# Tuning an antibody against a Fido domain-containing protein

Our target is a Fido domain-containing protein, and our binder is an antibody Fv. Nothing here is measured: every structure and every effect on binding is a model's prediction.

Target: MPEGLTLAEVLELHDRQIARYGGSSGLREPGLLESALAQPTQELFGQARYPSVPAQAAAYLYFISRAHAFVDANKRTALNCALVWLALHGLRLTLTPDEVFDLTLQVAQGHFSLGEVIERFEGAT

Starting design: VH: QVQLVQSGAEVKKPGASVKVSCKASGYTSANYATGWFRQAPGQGLEWIGDINTKRGHINYNEIFKGKATMTADTSTNTAYMELSSLRSEDTAVYYCSRDFLFDSGPYWGQGTLVTVSS VL: DIQMTQRPDSLSASVGDRVTMSCKSSQSLPFLDGDFDALTWYQQKPGQPPKLLIYWARYRQSGVPDRFSGSGSGTDFTFTISSLQPEDIATYYCQNNLGIPPTFGQGTKVEIK

Predicted structure:
């Protein structure tokens, strides 16, 4: 089974956002981030909790953006993790940049359930 | 849909200054950086710098430090780039861009031609 | 700074032709242990701003036609138009997006015979 994104990989994606676009670096809640990273590829009783790659990418967006583990750039890091996960599996999100930005903002604000985010990702890959 | 609209063309004499504006509409979150680029006639693109007005983060290309000054007005959602001590080699089209999710800006202004001639 | 060198400076081809061009960087552009390359391809038509086509060396931006593709890794990158169309007349630029400053190649101008 493919392993999920590592803490080191997610920290590199975060560092790129800070270096390019600014914001305060820092990981306030490493335990919250580690918990969020465990969710997308979780298995329960040998069964994948999120069985499709788009569902796993949606889970990365959802859990990382809502964990608020970083000082800054939580939303952009969450989205980059989701997009990287799709790319690693040969998939692309067909949403426009505006649509992706709006979805990410609304997920972070708690306006979508995880199931709704999964439906969007599965319908847009 | 983000749209970036720049101020109109300028003709300046050597030694003058010019200030180009870039007004954004649509999803214009203050957490995105506005980038500035120039393109001399028949030449490629050259990065001037980036500004994120809400966070106060600014990066300049070293060759434009002291030459370019980037500012922004969040109340009007407008970024500005001022070039001082203009020389004929500063003749170029100046572009603003809004960086986005892929470390590259998919949104660009229409360009502002600045002509410096004696 | 990372230097970006494009070849050829210009090319002329017929509608329907496969067109390729290269971009070489003065150093590699990797992130995430080299799984990705921080290289972007832009199209610029006369009198227009650049338009992003390819990010991370090989991934098409949403809404970009399938005939456009990118490949390569390390320091050697290729951009391909599989079947040239009249609306593809433009200059194409590669850009280093690894760090600061982002730097551009000098461009490859594509014309129709």
């Amino acid at each position: 089974m493919p392993e999920g994104l590592t803490l080191a990989e997610v920290l590199e994606l975060h560092d790129r956002q800070i270096a390019r676009y600014g914001g305060s670096s820092g990981l306030r809640e490493p335990g919250l981030l580690e918990s969020a990273l465990a969710q997308p590829t979780q298995e329960l009783f040998g069964q994948a909790r999120y069985p499709s790659v788009p569902a796993q990418a949606a889970a990365y967006l959802y859990f990382i953006s809502r964990a608020h583990a970083f000082v800054d750039a939580n939303k952009r890091t969450a989205l980059n993790c989701a997009l990287v996960w799709l790319a690693l599996h040969g998939l692309r999100l067909t949403l426009t940049p505006d649509e992706v930005f709006d979805l990410t903002l609304q997920v972070a604000q708690g306006h979508f359930s995880l199931g709704e985010v999964i439906e969007r990702f599965e319908g847009a890959t | 849909q983000v749209q970036l609209v720049q101020s109109g063309a300028e003709v300046k004499k050597p030694g003058a200054s010019v200030k180009v504006s870039c007004k954004a509409s649509g999803y214009t979150s203050a957490n995105y950086a506005t980038g500035w680029f120039r393109q001399a006639p028949g030449q490629g693109l050259e990065w001037i710098g980036d500004i994120n007005t809400k966070r106060g983060h600014i990066n300049y290309n070293e060759i434009f430090k002291g030459k370019a000054t980037m500012t922004a007005d969040t109340s009007t959602n407008t970024a500005y780039m001022e070039l001082s001590s203009l020389r004929s080699e500063d003749t170029a089209v100046y572009y603003c861009s809004r960086d986005f999710l892929f470390d590259s800006g998919p949104y660009w202004g229409q360009g502002t031609l600045v002509t410096v001639s004696s | 700074d990372i230097q970006m060198t494009q070849r050829p400076d210009s090319l002329s081809a017929s509608v329907g032709d496969r067109v390729t061009m290269s971009c070489k960087s003065s150093q590699s552009l990797p992130f995430l242990d080299g799984d990705f390359d921080a290289l972007t391809w832009y199209q610029q038509k006369p009198g227009q701003p650049p338009k992003l086509l390819i990010y991370w060396a090989r991934y098409r931006q949403s809404g970009v036609p399938d005939r456009f593709s990118g490949s390569g890794s390390g320091t050697d990158f290729t951009f391909t138009i599989s079947s040239l169309q009249p609306e593809d007349i433009a200059t194409y630029y590669c850009q280093n997006n690894l760090g600061i400053p982002p730097t551009f190649g000098q461009g490859t101008k594509v014309e129709i015979k």

Numbering runs sequentially along each chain. Binder residues are marked heavy or light; all others belong to the target.

The antibody sits on a largely helical face. Heavy Asp50 and Asp99 form salt bridges with Arg20, and heavy Asp103 with Arg16. The third heavy loop also covers Leu79, Leu83, Pro97 and Phe101, while the light loops lie over Leu13, Val84, Ala87 and Leu88. This design is our first running best.

## 1. Heavy Ser29→Tyr

Heavy Ser29 rests against Phe101. With tyrosine in its place, the binder is predicted to bind far worse. No reliable pose emerges; perhaps the ring is too bulky here.

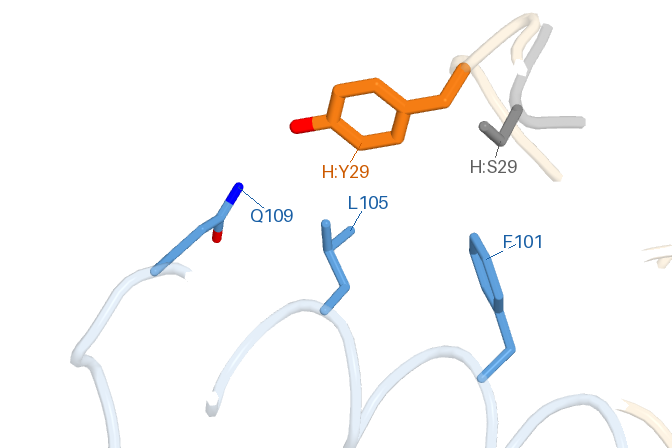
Heavy Ser29→Tyr on the earlier pose near Phe101, Leu105 and Gln109, with the old side chain gray, the new one orange and the target blue. These views use one predicted model apiece and draw its polar contacts as dashes; the text follows the consensus of the predictions, so the two can differ.

## 2. Light Asp35→Glu

Light Asp35 touches Leu88 and lies near the similarly charged Glu9. The change makes predicted binding weaker, and the pose is uncertain. A longer acid may bring the two negative charges closer.

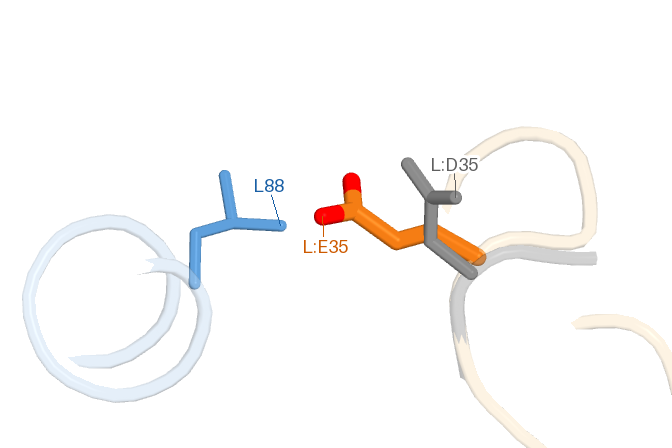
Light Asp35→Glu beside Leu88, laid onto the earlier pose.

## 3. Heavy Ser29→Leu + light Tyr59→Leu

Heavy Ser29 meets Phe101, and light Tyr59 lies against Ala87. Compared with the running best, the pair produces looser modelled binding, without a dependable pose. Crowding at heavy 29 or losing the ring at light 59 could be responsible.

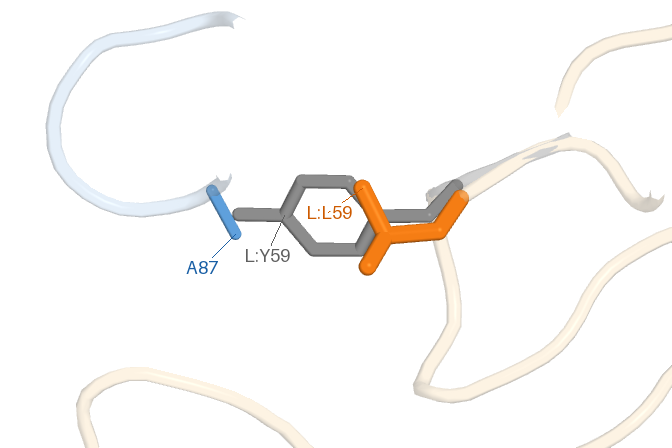
Light Tyr59→Leu beside Ala87, laid onto the earlier pose.

## 4. Heavy Asp99→Gly + heavy Asp103→Gly

These aspartates pair with Arg20 and Arg16 respectively, and both contact Tyr21. Binding is expected to fall sharply, and the model cannot place the variant with confidence. Two glycines remove both salt bridges and probably loosen the loop.

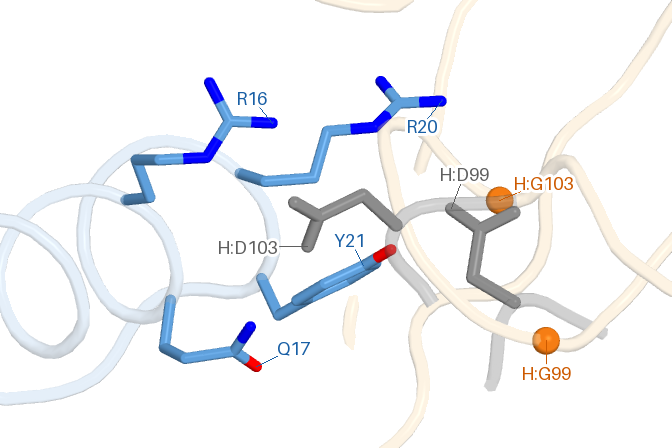
Heavy Asp99→Gly + heavy Asp103→Gly on the earlier pose, with Arg16, Arg20 and Tyr21.

## 5. Heavy Asp99→Gln + light Leu32→Phe

Heavy Asp99 pairs with Arg20, while light Leu32 nestles among Glu9, Glu12, Leu13 and Val84. By the model's reckoning, this is a much weaker binder, with no settled pose. Glutamine lacks the charge, and phenylalanine may overfill the leucine's niche; either could matter.

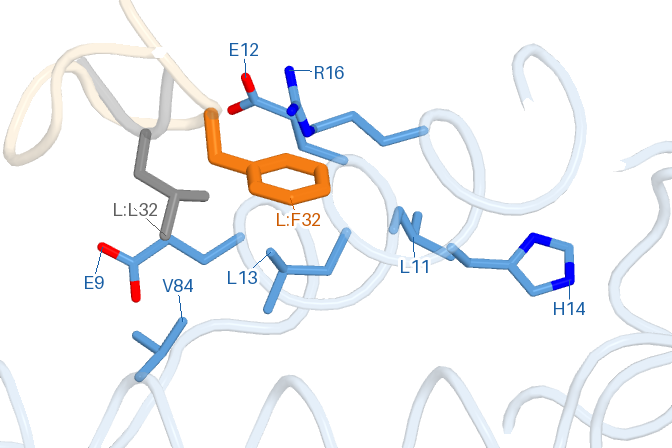
Light Leu32→Phe on the earlier pose, among Glu9, Glu12, Leu13 and Val84.

## 6. Heavy Tyr32→Trp + heavy Tyr107→Lys

Heavy Tyr32 touches Arg76 and Phe101. Heavy Tyr107 covers Pro97 and Asp98, hydrogen-bonding to the latter. With both replaced, predicted binding is far worse and the pose unresolved. Lysine may poorly replace a flat ring despite the nearby acid, or tryptophan may be too large.

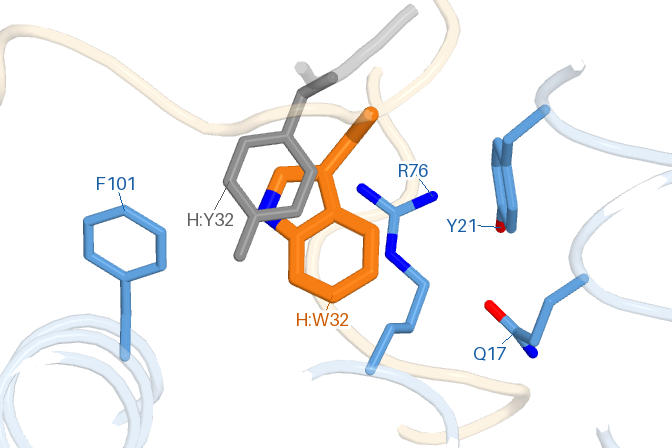
Heavy Tyr32→Trp with Tyr21, Arg76 and Phe101.

## 7. Light Phe31→Gly

Light Phe31 leans on Arg16. Glycine makes modelled binding much weaker and leaves no trustworthy pose. The ring probably both covers the target and helps shape its own loop.

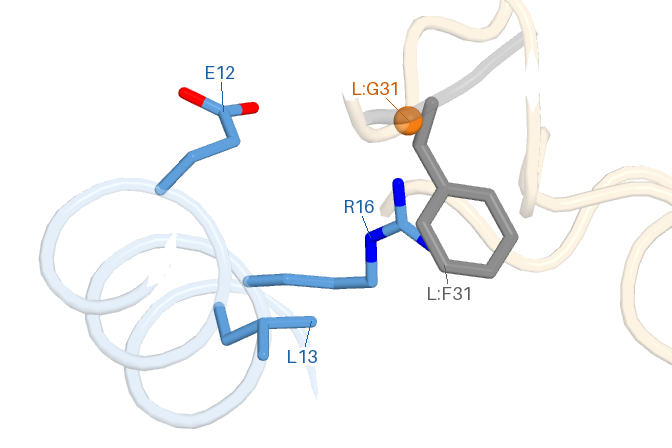
Light Phe31→Gly near Glu12, Leu13 and Arg16.

## 8. Heavy Asp99→Tyr

This time heavy Asp99, which contacts Arg20 and Tyr21, changes alone. The swap produces looser predicted binding and an uncertain pose. All three replacements tried here remove the negative charge, suggesting that the salt bridge matters.

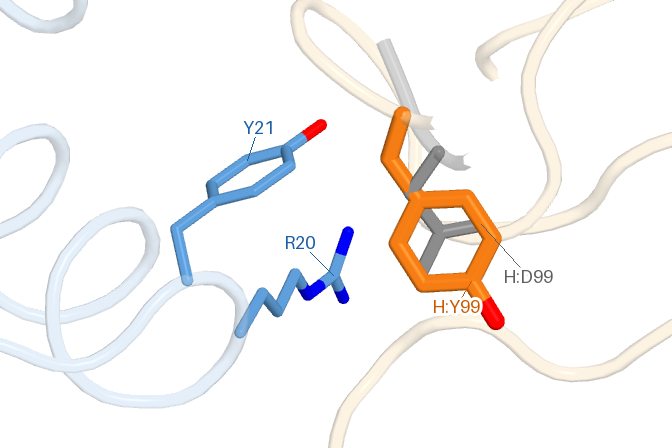
Heavy Asp99→Tyr beside Arg20 and Tyr21.

## 9. Light Phe36→Leu

Light Phe36 spans Val84, Ala87 and Leu88. With leucine, binding is expected to decrease, and no firm pose appears. The smaller side chain likely covers less of this nonpolar patch.

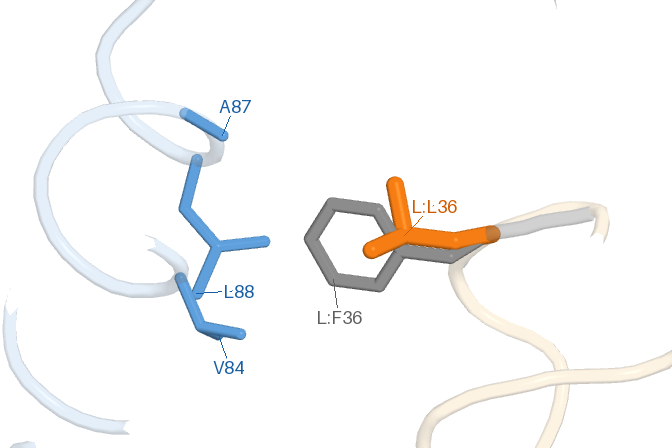
Light Phe36→Leu on the earlier pose, with Val84, Ala87 and Leu88.

## 10. Heavy Arg55→Asn

Heavy Arg55 forms a salt bridge with Asp72. The model rates the asparagine variant a stronger binder, and it becomes the running best. Heavy Asn55 gives up that bridge and hydrogen-bonds to the backbone of Tyr21. A short polar side chain may cost less to hold still than a flexible arginine.

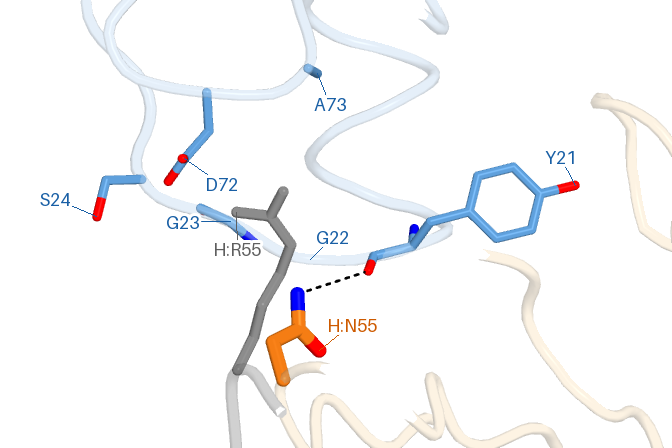
Heavy Arg55→Asn with Tyr21, Gly22 and Asp72.

## 11. Heavy Ala33→Leu + heavy Leu101→Tyr

Heavy Ala33 touches Tyr21. Heavy Leu101 lies against Leu79 and Leu83, its backbone bonded to Tyr21. With both changes, the binder is predicted to bind far better, and both carry forward.

Heavy Leu33 still meets Tyr21. Heavy Tyr101 contacts Tyr21, Arg76 and Phe101, and makes backbone hydrogen bonds to Gln17 and Asn80. Heavy Phe102 gains Pro97, though heavy Tyr32 loses Phe101. Fuller packing around Tyr21 may explain the gain, but neither change can take sole credit.

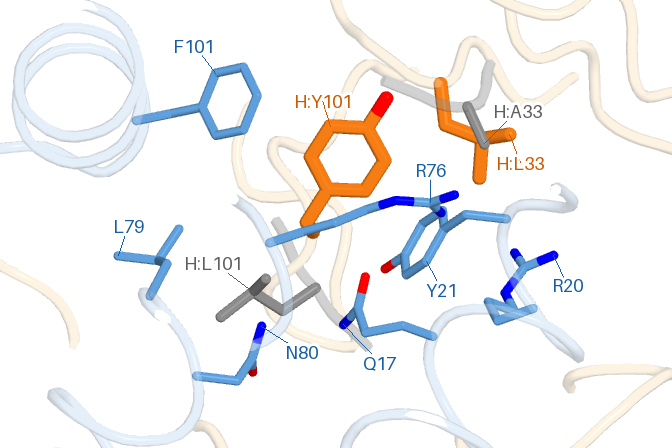
Heavy Ala33→Leu + heavy Leu101→Tyr with Gln17, Tyr21, Arg76, Asn80 and Phe101.

## 12. Heavy Gly26→Leu + light Tyr59→Phe

Heavy Gly26 grazes Asp98. In the running best, light Tyr59 both touches Ala87 and hydrogen-bonds to its backbone. The pair makes computed binding much weaker. Light Phe59 keeps the contact but loses the bond, heavy Leu26 adds little, and heavy Asp99 loses its hydrogen bond to Tyr21. The missing hydroxyl or a strained loop at the former glycine could be to blame.

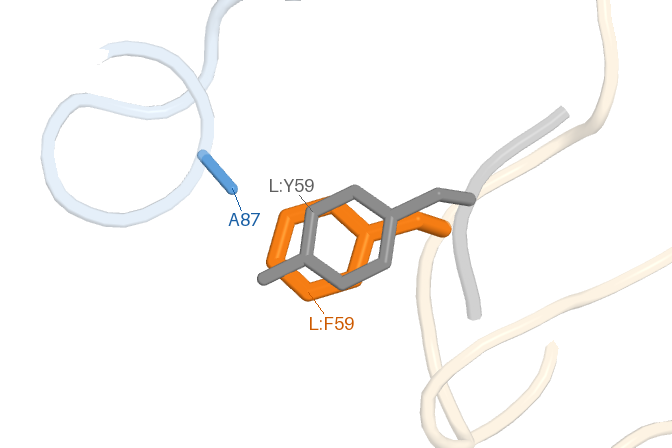
Light Tyr59→Phe beside Ala87.

## 13. Heavy His57→Tyr + heavy Phe100→Pro

Heavy His57 touches Tyr21 and Gly22, while heavy Phe100 covers Pro97, Asp98 and Phe101. Against the running best, these changes produce looser predicted binding. Heavy Tyr57 adds Arg20 and a bond to the Ala19 backbone, but heavy Pro100 retains only Pro97. The lost aromatic cover may outweigh the additions.

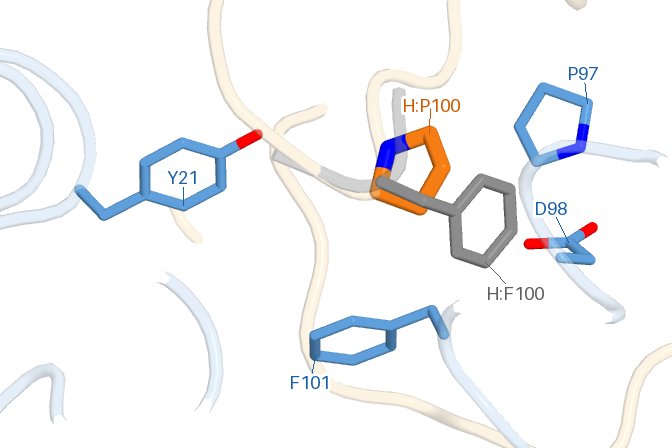
Heavy Phe100→Pro with Pro97, Asp98 and Phe101.

## 14. Light Ala38→Tyr + light Asn97→Leu

Both original residues only brush Arg16. Binding is expected to increase with this pair, which joins the running best. Light Tyr38 settles against Arg16, which light Phe31 no longer touches, and light Leu97 bonds to the same arginine through its backbone. Enclosing Arg16 more snugly plausibly helps, though the two contributions cannot be separated.

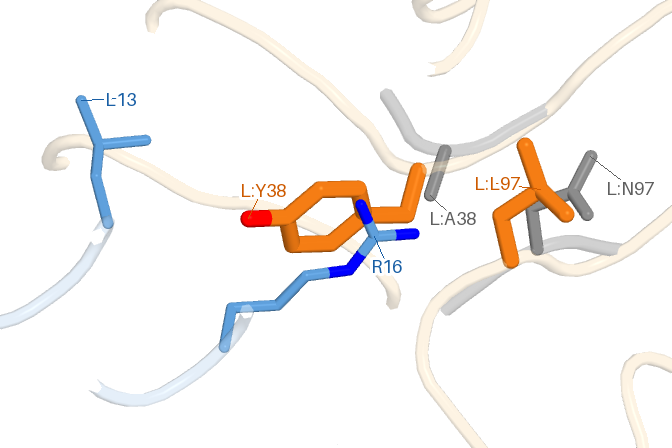
Light Ala38→Tyr + light Asn97→Leu with Leu13 and Arg16.

## 15. Heavy Ala30→Thr + heavy Asn31→Asp

Neither residue has a lasting target contact in the running best. By the model's reckoning, the variant is a weaker binder. Heavy Asp31 gains a backbone hydrogen bond to Arg76, but heavy Tyr101 loses Gln17 and Tyr21, and heavy Phe102 loses Leu79. Changes at the rim seem to unsettle the central loop.

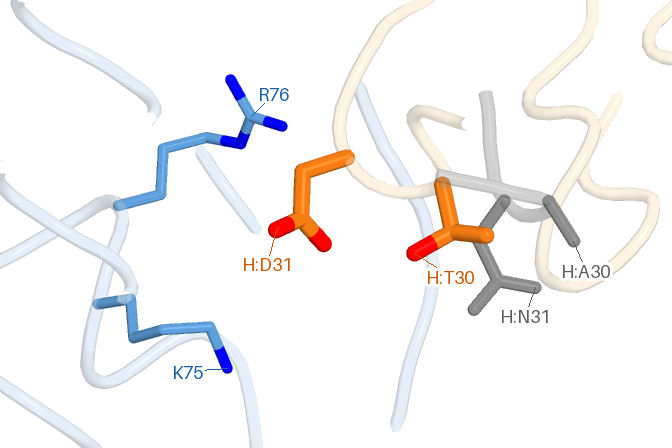
Heavy Ala30→Thr + heavy Asn31→Asp near Lys75 and Arg76, with the old binder laid onto the new pose.

## 16. Heavy Phe100→Pro + light Gln61→His

Heavy Phe100 covers Pro97, Asp98 and Phe101, while light Gln61 just skims Arg92. With these changes, the binder is predicted to bind far worse. Heavy Pro100 keeps Pro97 and gains a backbone bond to Arg76, light His61 makes no regular contact, and heavy Tyr101 loses Gln17 and Tyr21. Proline may distort the loop, although it is never tested alone.

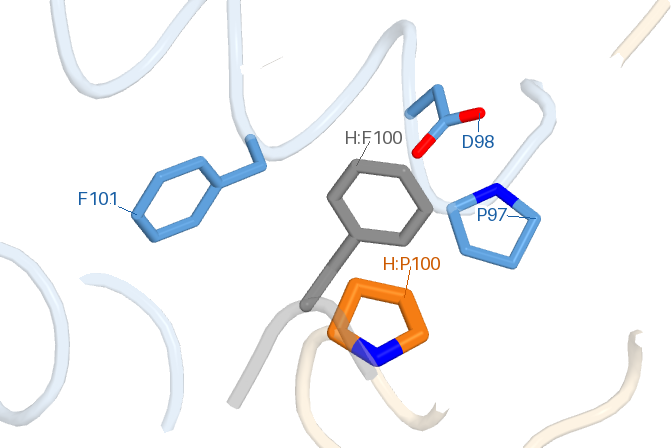
Heavy Phe100→Pro with Pro97, Asp98 and Phe101.

## What this target wants

The best design overall is variant 14, carrying heavy Ala33→Leu + heavy Arg55→Asn + heavy Leu101→Tyr + light Ala38→Tyr + light Asn97→Leu. It is predicted to bind far better than the start, with a confidently modelled interface.

Final design: VH: QVQLVQSGAEVKKPGASVKVSCKASGYTSANYLTGWFRQAPGQGLEWIGDINTKNGHINYNEIFKGKATMTADTSTNTAYMELSSLRSEDTAVYYCSRDFYFDSGPYWGQGTLVTVSS VL: DIQMTQRPDSLSASVGDRVTMSCKSSQSLPFLDGDFDYLTWYQQKPGQPPKLLIYWARYRQSGVPDRFSGSGSGTDFTFTISSLQPEDIATYYCQNLLGIPPTFGQGTKVEIK

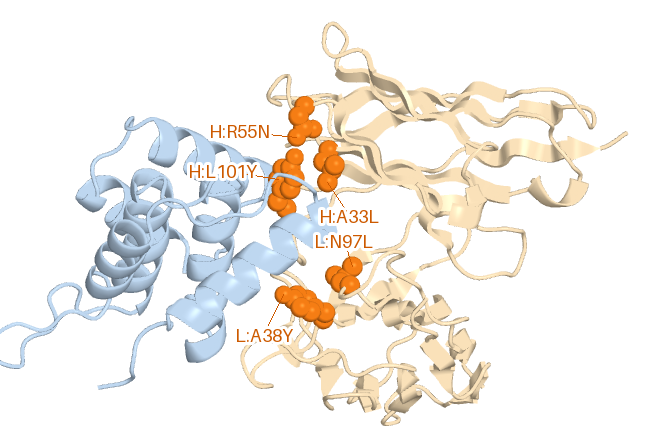
The final complex, with the target pale blue, the binder pale orange and the changed side chains as orange spheres.

The predictions favor acids facing the target's arginines: heavy Asp50 and Asp99 at Arg20, and heavy Asp103 at Arg16. They also favor aromatic rings at heavy 100, 101, 102 and 107, covering Tyr21, Leu79, Leu83, Pro97 and Phe101, with leucine at heavy 33 and a short polar residue at heavy 55.

On the light chain, the favored arrangement keeps Phe31 and Leu32 against the target's Leu13, and Phe36, Trp56 and Tyr59 over the patch around its Ala87. Light Tyr38 and Leu97 together flank Arg16.

The predictions argue against neutralizing heavy Asp99, shrinking light Phe31 or Phe36, lengthening light Asp35 and adding bulk at heavy 29. Proline at heavy 100 is also suspect, on evidence from paired changes. New contacts at the rim seem a poor trade when they disturb the third heavy loop.